A tryptophan on one of the target's strands offers a broad aromatic face to an approaching helix, in a site otherwise made of greasy patches and acidic side chains. The target is a DUF6630 domain-containing protein from Rhodococcus, and the binder is a helical miniprotein of 69 residues. Every structure and change in binding described here comes from computation, not from experiment.

Target sequence: METAPMTESNLGAIVGGPARDALRAIAELLAPDSTVVIDRVTLAIDYPERYVEVQNELYSQTLEKPHPELAWFALVDALHDRKLLVWVDWNEDAAEVLGQLRALESAPAGSWEWAQSLAMAFDRAAGLESLLARVGDNITETGVSLAWLDSDSDTFLIALVPSVHGATLVELALAAGHCVRVF

Starting binder: MTKEERVFRFIFRFRDRYRGARDTRRFDFILYLFLRYYIRYDLGFSRREARRFFRRYPFRDLIRLLERR

The binder's second helix does most of the touching, running from that tryptophan, W87, past the target's H80 and F73. Each design is built on the best one so far, the incumbent, and compared with it. Replacements are always in the binder.

The first design combines R26N and R60K. R26 forms salt bridges with the target's D77 and D81 and hydrogen bonds to its Y59 and H80, while R60 pairs with the target's D89 and E92. Computed binding goes down, and the incumbent stays. The pose shifts, N26 keeps only the H80 bond, and K60 retains the E92 bridge and a backbone bond to D89. Losing the charge at position 26 is the likelier cause, though the replacements are not separated.

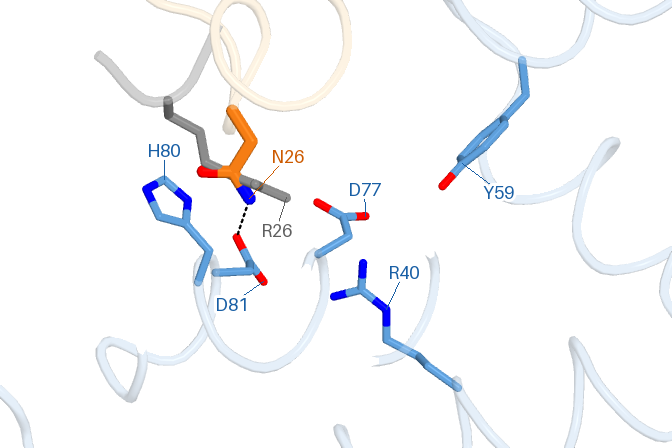
R26N near the target's Y59, D77, H80 and D81, with the old side chain gray, the new one orange and target residues blue. Here and below, any dashes link polar atoms that lie close in one sampled model; the text follows the consensus of the predictions, so the two can differ.

Next comes R13H, in the first helix, where the arginine rests on the target's T62 and hydrogen bonds to it. The replacement is predicted to be harmless but is not kept. H13 has no lasting contact, which suggests the T62 interaction is worth little.

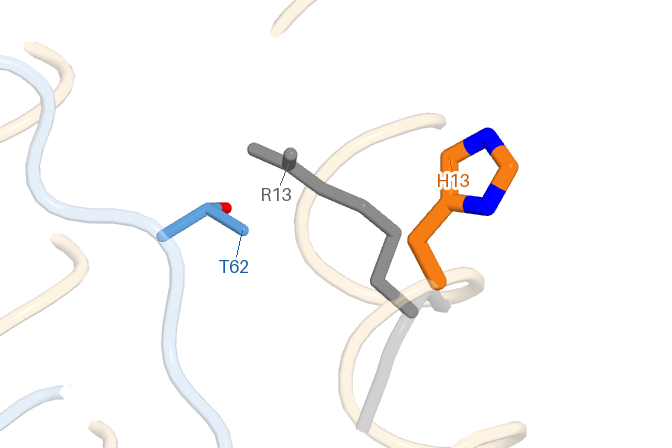
R13H beside the target's T62.

R36H arrives together with A50D. R36 bonds to the backbone of the target's S151 and pairs with its D152; A50 has no regular partner. The prediction is about level, leaving the incumbent in place. H36 only grazes the target's S153 and D50 finds no partner, so the arginine's contacts appear dispensable here.

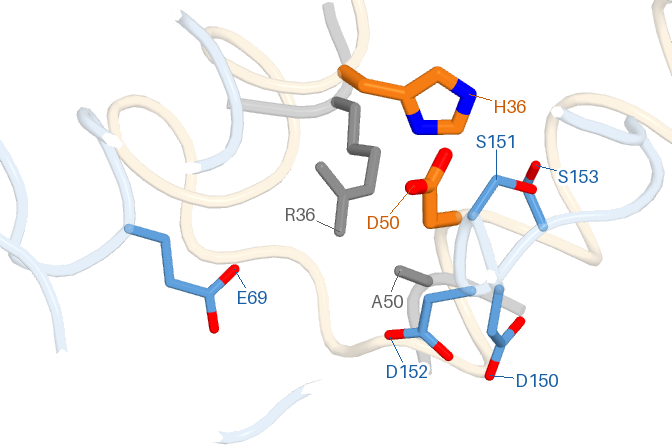
R36H and A50D by the target's S151, D152 and S153.

F59Y adds a hydroxyl to a fourth-helix ring lying against the target's W87. Computed binding holds steady, and the phenylalanine stays. The tyrosine makes the same contact, its hydroxyl apparently adding nothing.

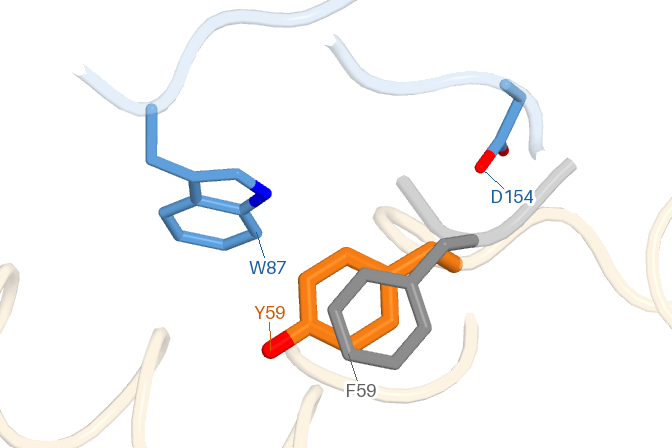
F59Y with the target's W87 and D154.

R17Q replaces a first-helix arginine that hydrogen bonds to the target's S60 and the backbone of its Y59. By the score it ties with the incumbent, which remains. Glutamine keeps the backbone bond and trades S60 for the target's Q61, so charge seems unnecessary.

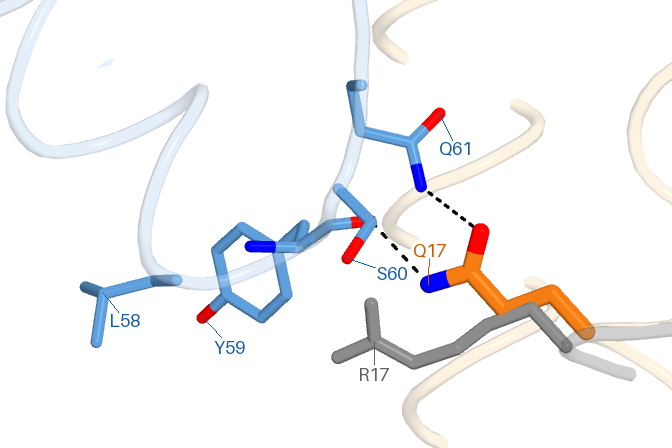
R17Q near the target's Y59, S60 and Q61.

Another design pairs R17Y, at that same arginine, with F14N, whose original ring leans on the target's Q61. The prediction hardly moves, and neither is adopted. N14 loses contact and Y17 merely brushes the target's Y59, suggesting that the first helix bears little load.

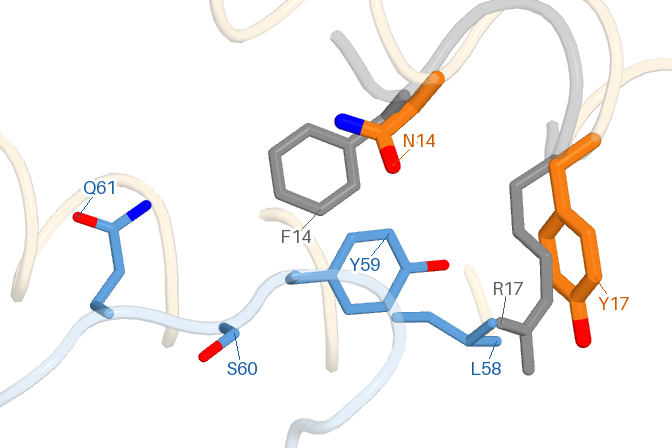
F14N and R17Y facing the target's Y59, S60 and Q61.

R26I and R48Y alter the arginine bridging the target's D77 and D81 and a third-helix arginine with no settled contact. The pair is predicted to diminish binding greatly and is dropped. No reliable bound arrangement emerges. Isoleucine cannot pair with the two aspartates, a plausible cause, although R48Y may contribute.

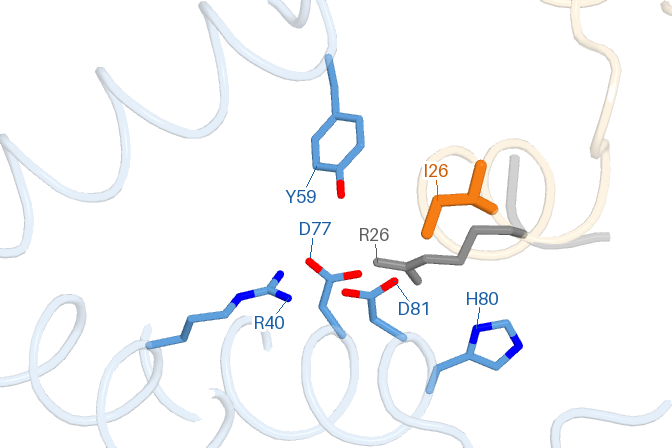
R26I overlaid on the incumbent's pose, near the target's D77, H80 and D81.

F34R and F59M exchange two aromatic rings. F34, in the second helix, sits among the target's Y59, Q61, L63 and F73, and the binder's F59 lies on W87. This design comes out ahead in the prediction and becomes the incumbent. R34 still leans on Q61 and L63, adding hydrogen bonds to the target's N56 and Q55 backbone, while M59 maintains the W87 contact. Arginine's long stem and polar tip may suit this mixed surface, but neither replacement can claim the gain alone.

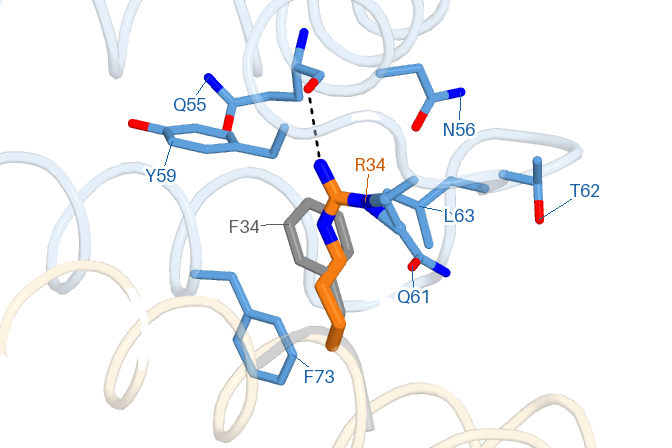
F34R among the target's Q55, N56, Q61 and L63.

Now R26L is combined with D28P. R26 still bridges the target's D77 and D81, and D28 rests against its W87. Computed binding goes down sharply, so both are discarded. The model cannot place the binder with confidence. Leucine removes the salt bridges and proline tends to disrupt helices; either could be responsible.

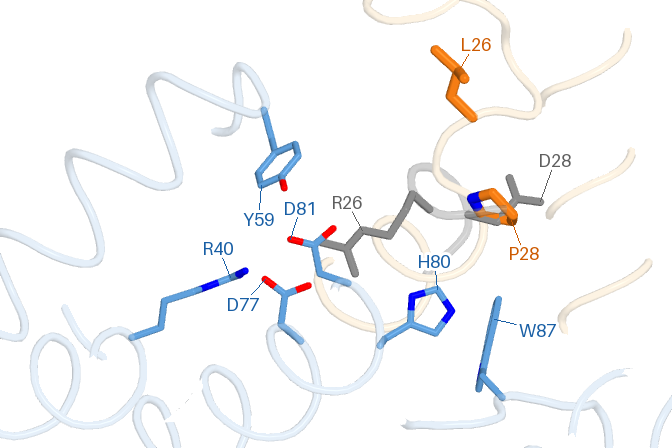
R26L and D28P overlaid on the incumbent's pose, with the target's D77, D81 and W87.

A50V enlarges a third-helix alanine that just reaches the target's D152. It is predicted to be helpful and joins the incumbent. Valine lightly touches D152 and neighboring S153, while a few contacts elsewhere disappear. The contacts do not explain the gain.

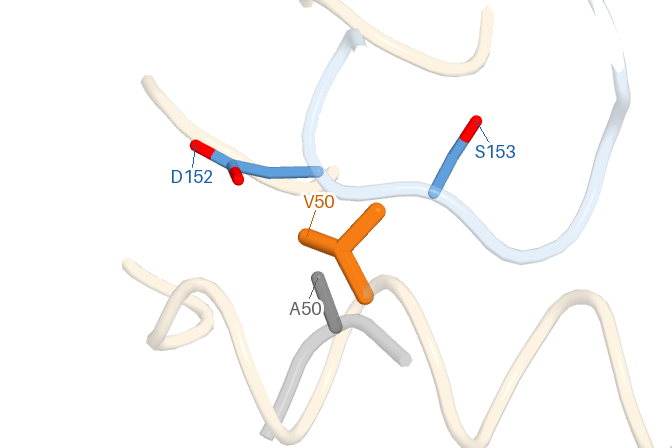
A50V next to the target's D152 and S153.

The next design carries R36F and P58D. R36 now pairs with the target's E69, leans on its F73 and bonds to its S151 backbone; P58, in a loop, touches the target's D89. The result is far inferior by the score and is set aside. F36 contacts F73 and the target's D152 without those polar bonds, and D58 puts a negative charge beside D89. Since an earlier design tolerated losing R36, repulsion or the loss of the loop's proline may matter more.

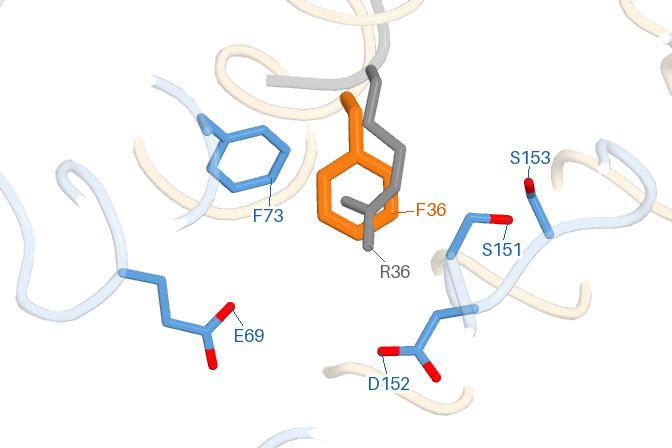
R36F with the target's E69, F73, S151 and D152.

Y37R replaces a second-helix tyrosine nestled against the target's L63, L70 and F73. It is predicted to boost binding and is carried forward. R37 bonds to the L63 backbone, pairs with the target's E64 and lies along its H67 and K65, despite the latter's like charge. The binder's F10 and F14 also gain contact with L63. A flexible chain may fit this loop better than a bulky ring.

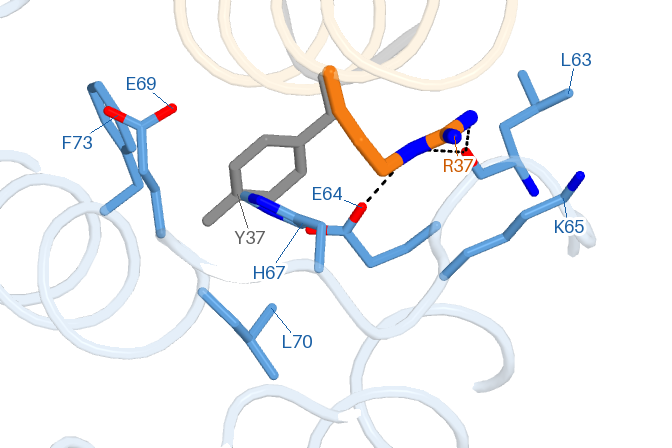
Y37R among the target's L63, E64, K65, H67 and F73.

R37D reverses the charge of that arginine, the partner of the target's E64. The design falls far behind in the prediction, and R37 stays. There is no trustworthy pose to inspect, but a short acidic side chain would probably be repelled by E64 and pack poorly.

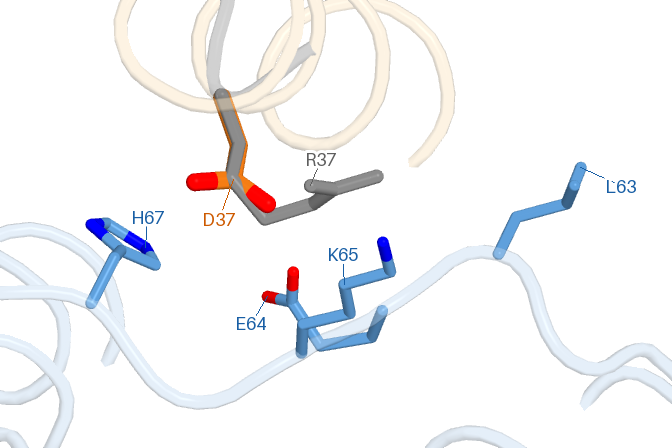
R37D overlaid on the incumbent's pose, by the target's L63, E64, K65 and H67.

R37Q removes the same arginine from the target's E64 loop, accompanied by I63T at a fourth-helix residue that skims the target's W87. Computed binding is essentially unchanged, as is the incumbent. Q37 settles against the target's H67 and F73, and T63 loses contact. Packing can apparently stand in for the salt bridge.

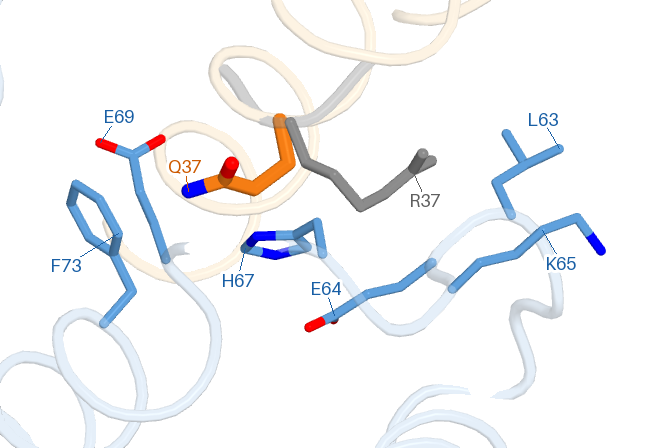
R37Q near the target's E64, H67 and F73.

R37L is joined by R60K. R37 pairs with the target's E64, and R60 with its E92 while bonding to its D89 and N91. The combination is predicted to be harmless, though it is not retained. L37 contacts the target's H67 and F73, as glutamine did, and K60 keeps the D89 and E92 interactions. Position 37 seems not to require a positive charge.

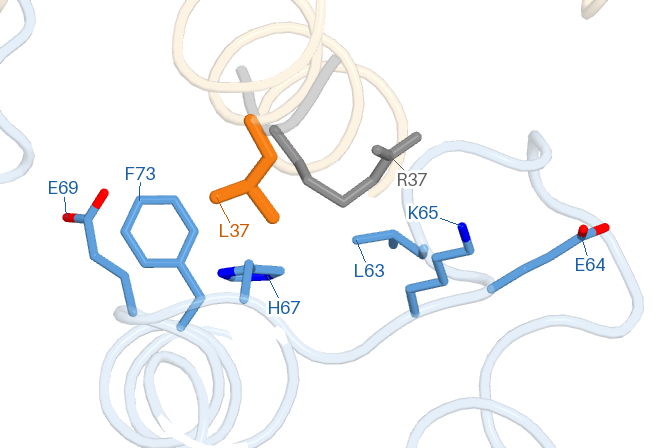
R37L near the target's E64, H67 and F73.

R36K swaps one basic residue for another where arginine touches the target's E69, F73, S151 and S153. The score rates the two about equal, and arginine stays. Lysine keeps the F73 contact and S151 backbone bond, so the other two interactions look optional.

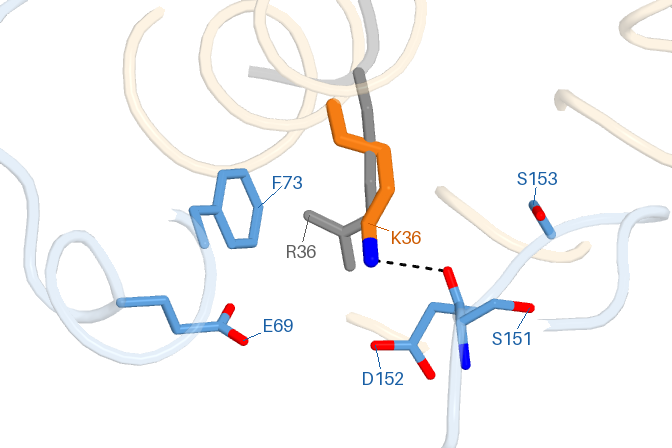
R36K with the target's E69, F73, S151 and S153.

The best design overall carries F34R, Y37R, A50V and F59M. It is far superior to the start by the score, and its interface is predicted with confidence.

Final binder: MTKEERVFRFIFRFRDRYRGARDTRRFDFILYLRLRRYIRYDLGFSRREVRRFFRRYPMRDLIRLLERR

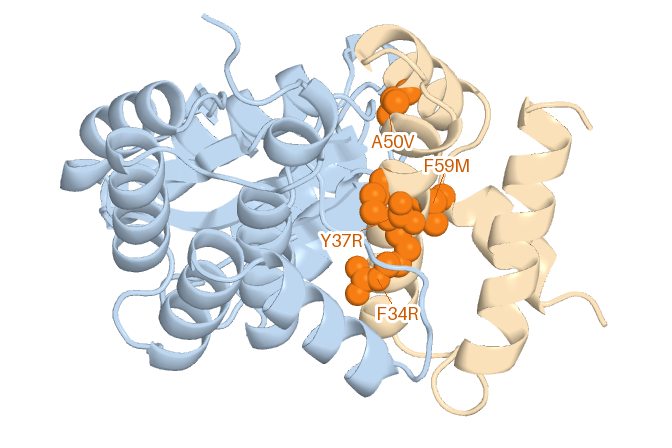
The final complex, with the target pale blue, the binder pale orange and the replaced side chains as orange spheres.

For this target, the predictions favor a helix that combines hydrophobic packing with well-placed positive charge. The binder's F29 sits among the target's V76, H80, L85, W87 and L157, with Y32 and L33 continuing the binder's packing surface, though none of the three was varied. Arginine at binder position 26, facing the target's D77 and D81, looks worth keeping: every design without it is predicted to be worse, although each has a second replacement.

The predictions also favor arginine at binder position 34 together with methionine at 59, and valine at 50. Position 37 does well with arginine and about as well in designs bearing glutamine or leucine, while 13, 14 and 17 are forgiving, and lysine serves at 36 and 60. The clearest thing to avoid is aspartate at 37, beside the target's E64. Proline at 28, and phenylalanine at 36 combined with aspartate at 58, are also suspect on the evidence of paired replacements.